# Shaping a minibinder against a bacterial NIPSNAP domain

An arginine projects from a strand of the target, a bacterial NIPSNAP domain-containing protein, placing a positive charge in a site rich in aromatic and methionine side chains. We follow an 83-residue minibinder as replacements change its fit to this surface. All structures and binding effects here are computed, and confirming them would take experiments.

Target sequence: MIIVRNCFVAKPGNASKLAAQLKEAAAVSGMGKYRVLTDLTGDFNRVVLEYEAESVGEFEGRMREYATNTKMREKMAGYTDLYVTGSREILQIM

Starting binder sequence: SRARLRRRIRAVAERLSREFKDDSLEFLVAMFFVFFPGGDYLDKTDDEIVAAFEAEARAFLRALKRERRAERRARGEPDDDDS

Co-folded model of the target and the binder:
Amino acid sequence: MIIVRNCFVAKPGNASKLAAQLKEAAAVSGMGKYRVLTDLTGDFNRVVLEYEAESVGEFEGRMREYATNTKMREKMAGYTDLYVTGSREILQIM
Amino acid sequence: SRARLRRRIRAVAERLSREFKDDSLEFLVAMFFVFFPGGDYLDKTDDEIVAAFEAEARAFLRALKRERRAERRARGEPDDDDS
């Protein structure tokens, strides 16, 4: 089991909008159980989308399917204007 | 520009694909640009972005290779690319 954690630093005032857009995209993506998080404390304007996958290979397969998923790409339209930077972490569940 | 950054990211992905003999790497490029394709990299240069992508992609490919090897061993199959 792994966790895929996509972290964004939203532009000031855009964290809620980015979070809502990520939730909409995740809902149509078929990724299963996910969560969208913002900072309660700590660095400002953080938005996190994370979900589980059974393996690195399963994550790879999901990304291949995403590349052809027009519904998700449509929901993601314009999201790149909402953040200044981001990162991805892939963590092993022990 | 975004076009130049996209070409540089693709060049890295192609090199890593050859190094790891893994044709899946091109979709990682697509996923990079879906999630991070043009954020306003205020505190990062294109060089820093490309280096960060390479480091992340290499770590992912190593993890994928380890996983595939473990799965082959669990099935009693020989390793084919690490002999």

At the start, that arginine, target Arg88, forms a salt bridge with Glu56 in the binder's third helix. The same helix covers target Val56, while a binder loop carrying Phe35 and Phe36 lies against target Phe8, Tyr79 and Tyr83. Each variant is compared with the current lead, initially the starting design.

## 1. Phe36Gly

Binder Phe36 rests against target Phe8, Gly86 and Ser87, and its backbone hydrogen-bonds to Tyr79 and Tyr83. Replacing it with glycine is predicted to be a wash. Gly36 only grazes the target, but binder Phe35 gains contact with target Met63 and Met72, which may offset the missing ring. The current lead stays.

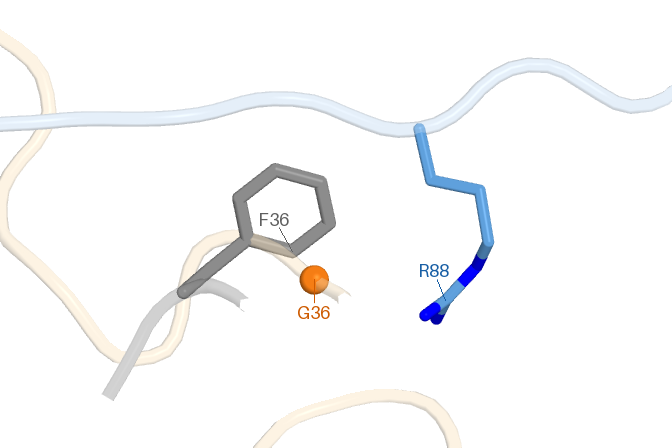
Phe36Gly near target Arg88, with the old binder laid onto the new pose, the old side chain gray, the new residue orange and the target blue. In every panel, a dashed line is a polar contact in that particular model; the text follows the consensus of the predictions, so the two can differ.

## 2. Arg2Ile and Leu64Phe

Arg2, in the binder's first helix, brushes target Thr80, and Leu64, in its third, packs against target Val56. The double replacement is modelled as probably a worse binder and is dropped. No reliable pose emerges, so the contacts cannot tell us which change is responsible.

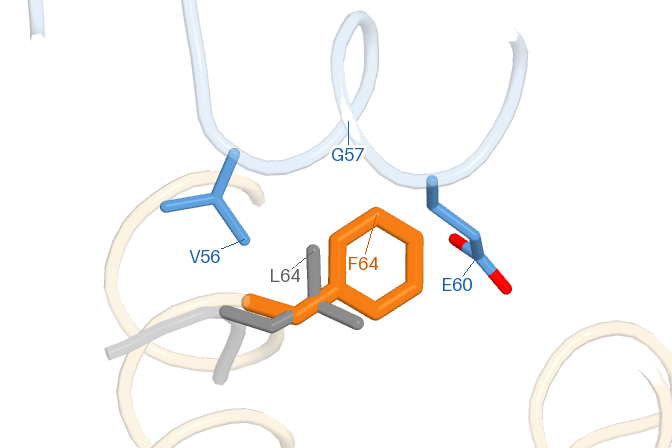
Leu64Phe with target Val56, Gly57 and Glu60.

## 3. Leu64Asn

Here binder Leu64 alone changes, offering target Val56 a polar amide in place of a hydrocarbon branch. Predicted binding decreases sharply, and leucine stays. The variant cannot be placed with confidence, but because the two side chains are similar in size, a loss of hydrophobic packing is a reasonable inference.

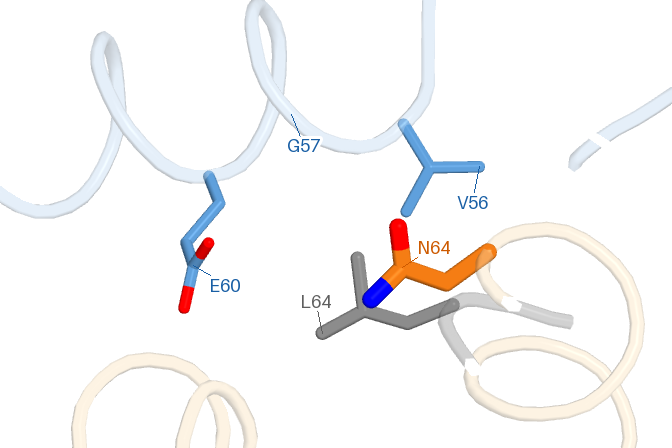
Leu64Asn with target Val56, Gly57 and Glu60.

## 4. Ser24Asp and Tyr41Met

Both positions lie in binder loops: Ser24 hydrogen-bonds to target Glu60, and Tyr41 lightly touches target Val84 and Thr85. With these replacements, the complex is expected to be about as stable as before. Asp24 forms a salt bridge with target Arg64, while Met41 only skims Val84. One polar contact seems to substitute for another, and neither replacement is kept.

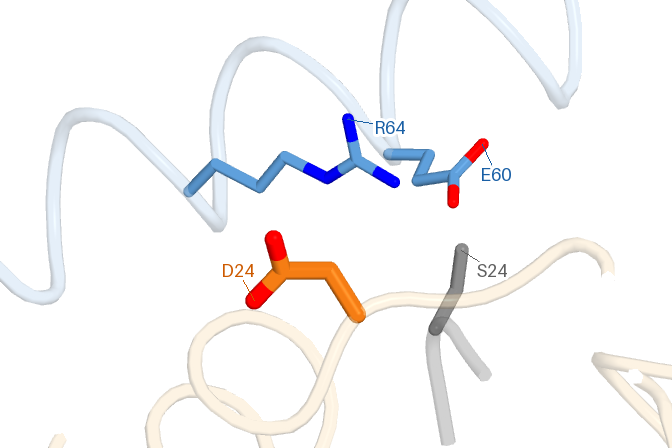
Ser24Asp with target Glu60 and Arg64.

## 5. Pro37His and Ala63Met

Binder loop residue Pro37 leans on target Thr80, and Ala63, in the third helix, just reaches target Val56. The computed interface is likely worse than that of the current lead, which stands. There is no dependable pose. Losing proline could loosen the loop and methionine could crowd the helix, but this variant cannot separate those effects.

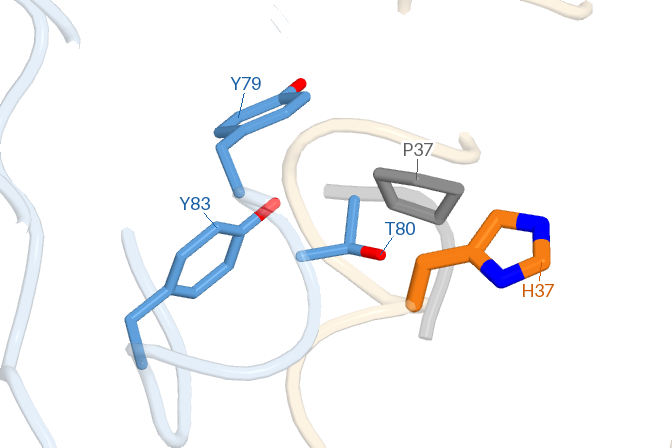
Pro37His with target Tyr79, Thr80 and Tyr83.

## 6. Ala63Tyr

The methyl group of binder Ala63, at the edge of target Val56, becomes a phenolic side chain. Predicted recognition of the target is far poorer, and alanine is retained. The bound arrangement is uncertain; plausibly the helix passes too close to the target to accommodate a ring.

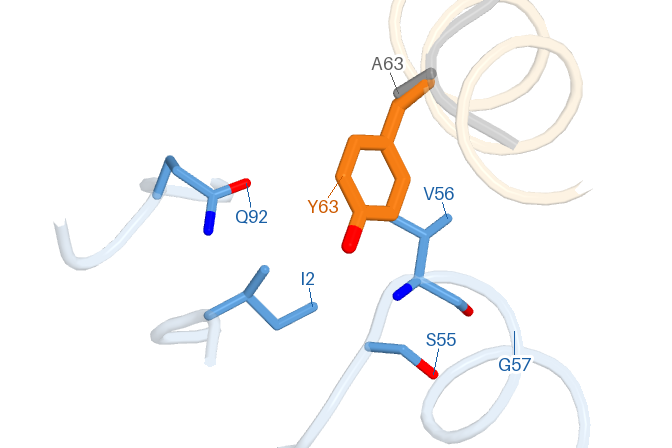
Ala63Tyr laid onto the earlier design's pose, with target Ile2, Ser55, Val56, Gly57 and Gln92.

## 7. Tyr41Asp

Binder Tyr41, with its glancing loop contacts to target Val84 and Thr85, becomes aspartate. The prediction is that this is likely an improvement. Asp41 packs against Thr85 and hydrogen-bonds to it. Nearby, the backbone of binder Phe35 gains a hydrogen bond to target Arg88, while binder Pro37 gains a backbone bond to target Tyr83 and packing against Phe8. A short polar side chain may let the whole loop settle more closely. This variant becomes the current lead.

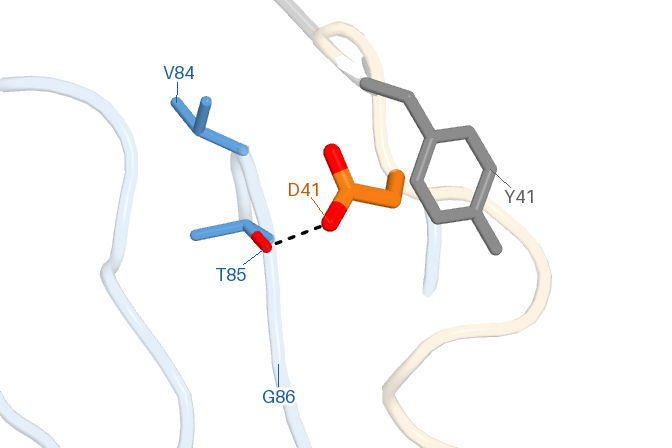
Tyr41Asp with target Val84, Thr85 and Gly86.

## 8. Ala63Met

In the current lead, binder Ala63 packs against target Val56, and methionine is now tried there alone. It is modelled as a much worse binder and is discarded. No trustworthy pose is available, but the result suggests that even a flexible side chain finds too little room here.

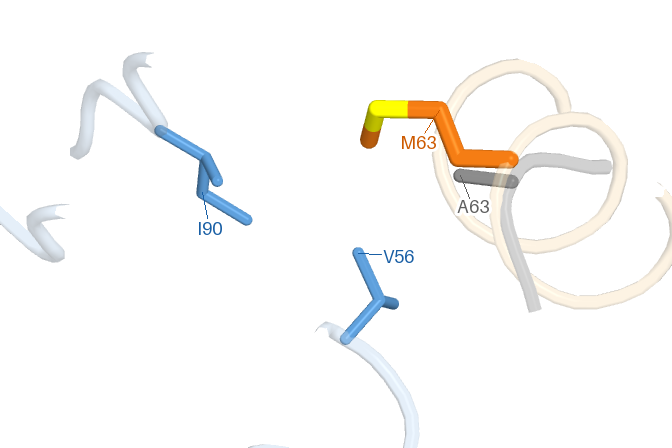
Ala63Met with target Val56 and Ile90.

## 9. Asp41Ser

Serine replaces binder Asp41, the hydrogen-bond partner of target Thr85. Predicted binding shows essentially no change. Ser41 bonds to the backbone of target Gly86, as does the backbone of binder Gly38. A small hydrogen-bonding group therefore seems to matter more than negative charge. The current lead keeps aspartate.

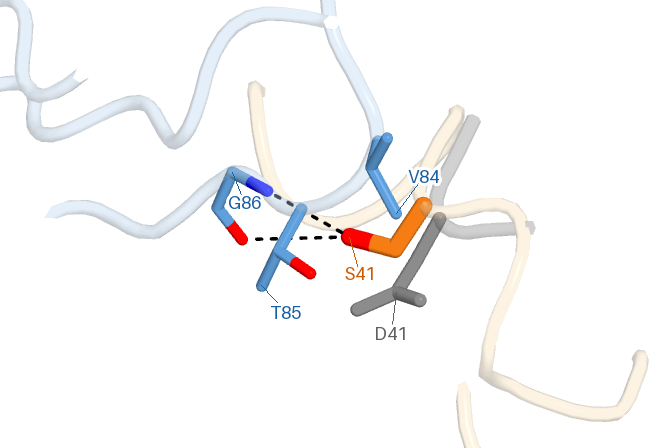
Asp41Ser with target Val84, Thr85 and Gly86.

## 10. Leu64Phe

Binder Leu64, which now lies against both Val56 and Glu60 of the target, becomes phenylalanine with no accompanying change. The complex is expected to be far less stable, so leucine remains. The pose is unresolved. Taken with the asparagine variant, this suggests that the position needs a particular shape as well as hydrophobicity.

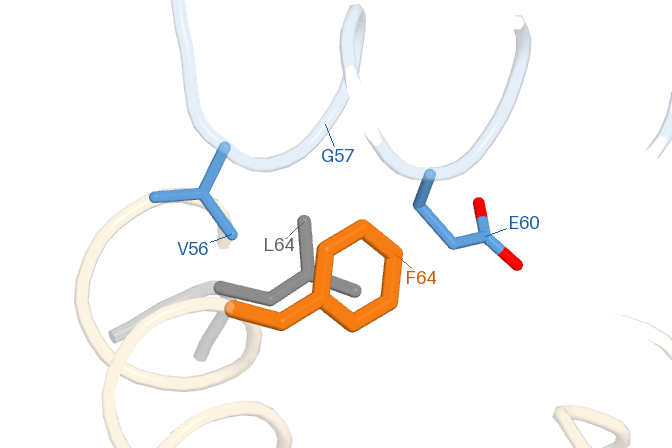
Leu64Phe with target Val56, Gly57 and Glu60.

## 11. Phe27Lys and Leu64Val

Phe27, in the binder's second helix, lies across target Glu60, Met63 and Arg64, while binder Leu64 meets target Val56 and Glu60. The computed interface is much worse than that of the current lead, and both replacements are dropped. No clear pose results. Lysine might be repelled by target Arg64, and valine is shorter and less suited to a helix than leucine, but neither effect is isolated.

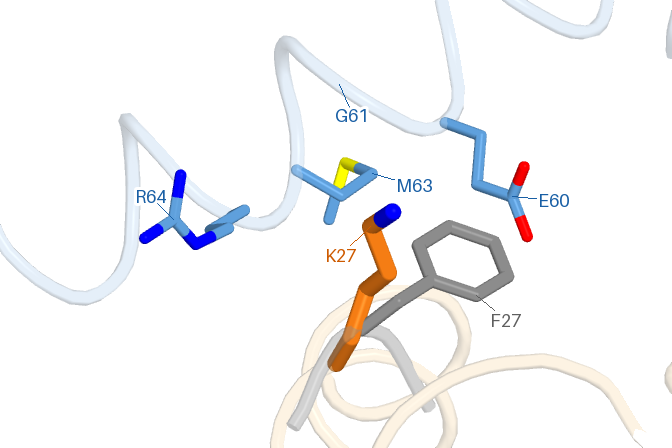
Phe27Lys with target Glu60, Gly61, Met63 and Arg64.

## 12. Ala63Thr

Threonine adds a hydroxyl and a methyl group to binder Ala63 where it meets target Val56. Recognition is predicted to be poorer, and alanine stays. Without a reliable pose, we can only infer crowding or the cost of a β-branched residue in a helix. Crowding fits the series, since tyrosine and methionine, each tried alone, are larger and cost more.

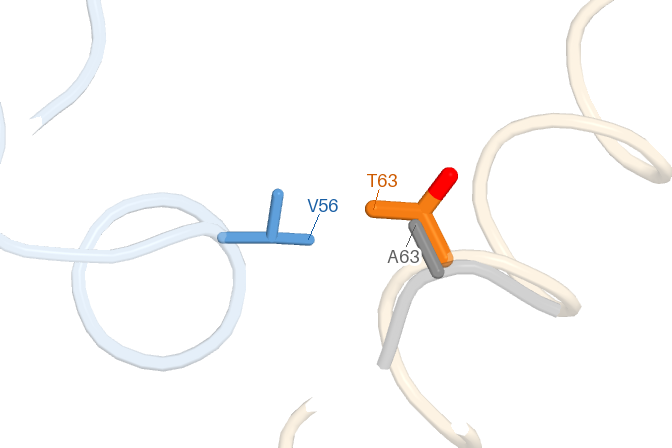
Ala63Thr with target Val56.

## 13. Glu67Gln

Glu67, in the binder's third helix, touches target Ser55 and Val56 and hydrogen-bonds to the backbone of Val56 and Gly57. Glutamine is predicted to be a setback and is not kept. Its contacts cannot be assigned confidently. Those target residues begin a helix, where exposed backbone NH groups attract negative charge, so a carboxylate probably makes a better cap than a neutral amide.

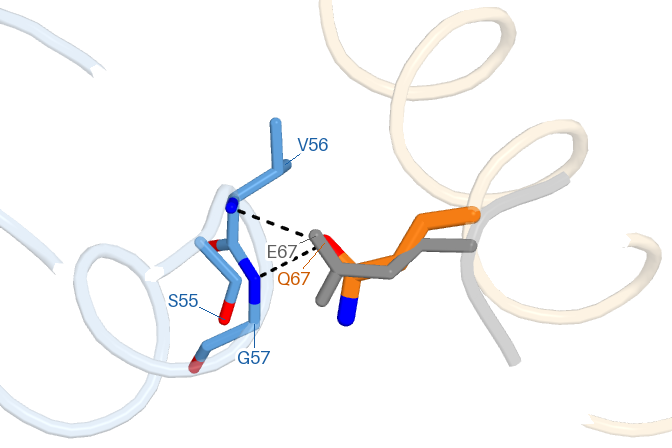
Glu67Gln with target Ser55, Val56 and Gly57.

## 14. Phe36Pro and Asp40His

In the current lead's loop, Phe36 only grazes target Tyr79, Tyr83 and Arg88, and Asp40 rests on target Thr80. The pair of replacements is modelled as probably a better binder. Pro36 packs against target Tyr79, while His40 contacts target Thr80 and Tyr83 and hydrogen-bonds to the Thr80 backbone. Proline may stiffen the loop and histidine may cover more surface, though their contributions cannot be separated. Both enter the current lead.

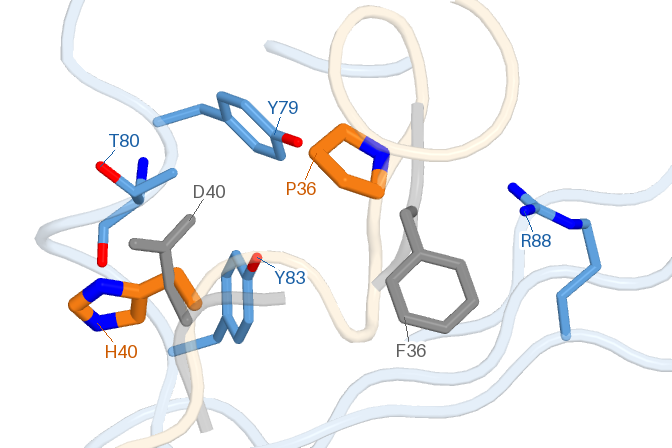
Phe36Pro and Asp40His with target Tyr79, Thr80, Tyr83 and Arg88.

## 15. Phe27Ala and Pro37Gly

Binder Phe27 now spans target Phe59, Glu60, Met63 and Arg64, and binder Pro37 sits against target Phe8, Gly86 and Ser87. With both trimmed, the complex is expected to be more stable.

Ala27 still touches target Glu60 and Arg64, and the Gly37 backbone hydrogen-bonds to target Tyr79 and Tyr83. Binder Ser24 gains a hydrogen bond to target Glu60, and binder Met31 and Phe35 gain packing against target Phe59 and Tyr79, respectively. Binder Phe60 loses target Ile90. Smaller residues may let their neighbours seat better, although neither replacement can be credited alone. Both are carried forward.

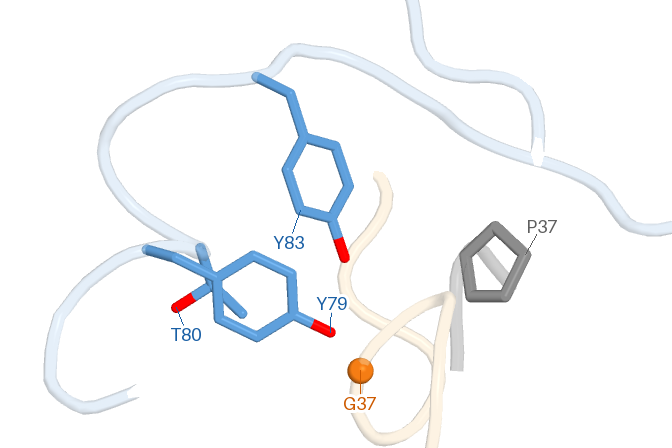
Pro37Gly with target Tyr79, Thr80 and Tyr83, the old binder laid onto the new pose.

## 16. Phe33Glu

Phe33, in the binder's second helix, has no consistent contact with the target. In the glutamate variant, predicted recognition improves over the current lead, and the replacement is kept. Glu33 also lacks a steady partner, so its own contacts do not explain the gain. Binder Met31 now packs against target Arg88 and binder Pro36 against target Tyr83, suggesting an indirect adjustment of the helix and loop.

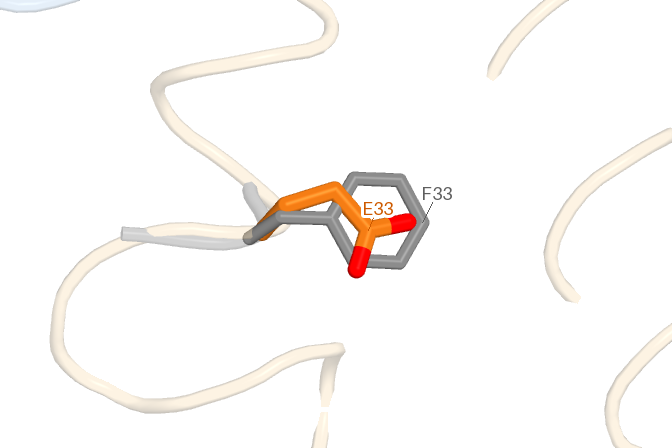
Phe33Glu, with no target residue close enough to be drawn.

## What this target wants from a binder

The best design overall is variant 16, which carries Phe27Ala, Phe33Glu, Phe36Pro, Pro37Gly, Asp40His and Tyr41Asp. It is predicted to bind far better than the start, with a confidently modelled interface.

Final binder sequence: SRARLRRRIRAVAERLSREFKDDSLEALVAMFEVFPGGGHDLDKTDDEIVAAFEAEARAFLRALKRERRAERRARGEPDDDDS

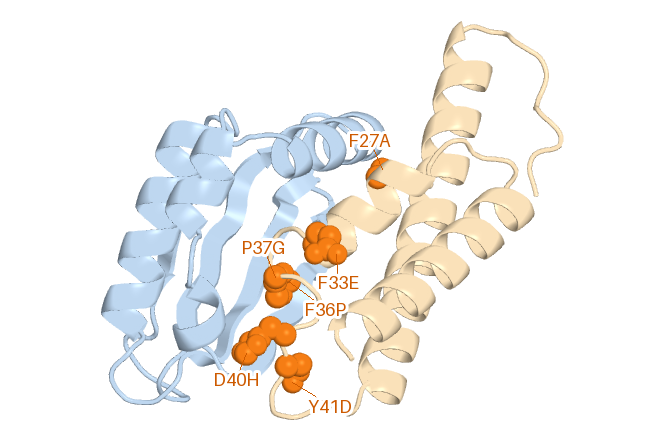
The whole final complex, with the target pale blue, the binder pale orange and side chains that differ from the start as orange spheres.

The predictions favor a close fit between the binder's third helix and target Val56: a small alanine at binder position 63, an aliphatic leucine at 64 and a negatively charged glutamate at 67 to cap the target helix. They disfavor added bulk at 63, asparagine or phenylalanine at 64, and a neutral amide at 67.

In the binder's loop, they favor a short hydrogen-bonding residue at 41, either aspartate or serine, and Pro36 together with His40 near target Tyr83. They also favor Gly37, whose backbone meets both target tyrosines, in combination with a small Ala27. Glutamate is preferred to phenylalanine at binder position 33, outside the direct contacts.

Several other binder residues carry the modelled interface, though they are never varied. Phe35 fills a hydrophobic pocket that includes target Phe8, Leu22, Leu49, Met72, Met76 and Tyr79. Binder Met31 and Phe60 cover target Phe59, and binder Arg68 pairs with target Glu60. Target Arg88 is held by binder Glu56 and the backbones of binder Met31, Val34 and Phe35. Overall, the predictions favor keeping these hydrophobic anchors and charge pairs while leaving the loop room to bring its backbone close to the target.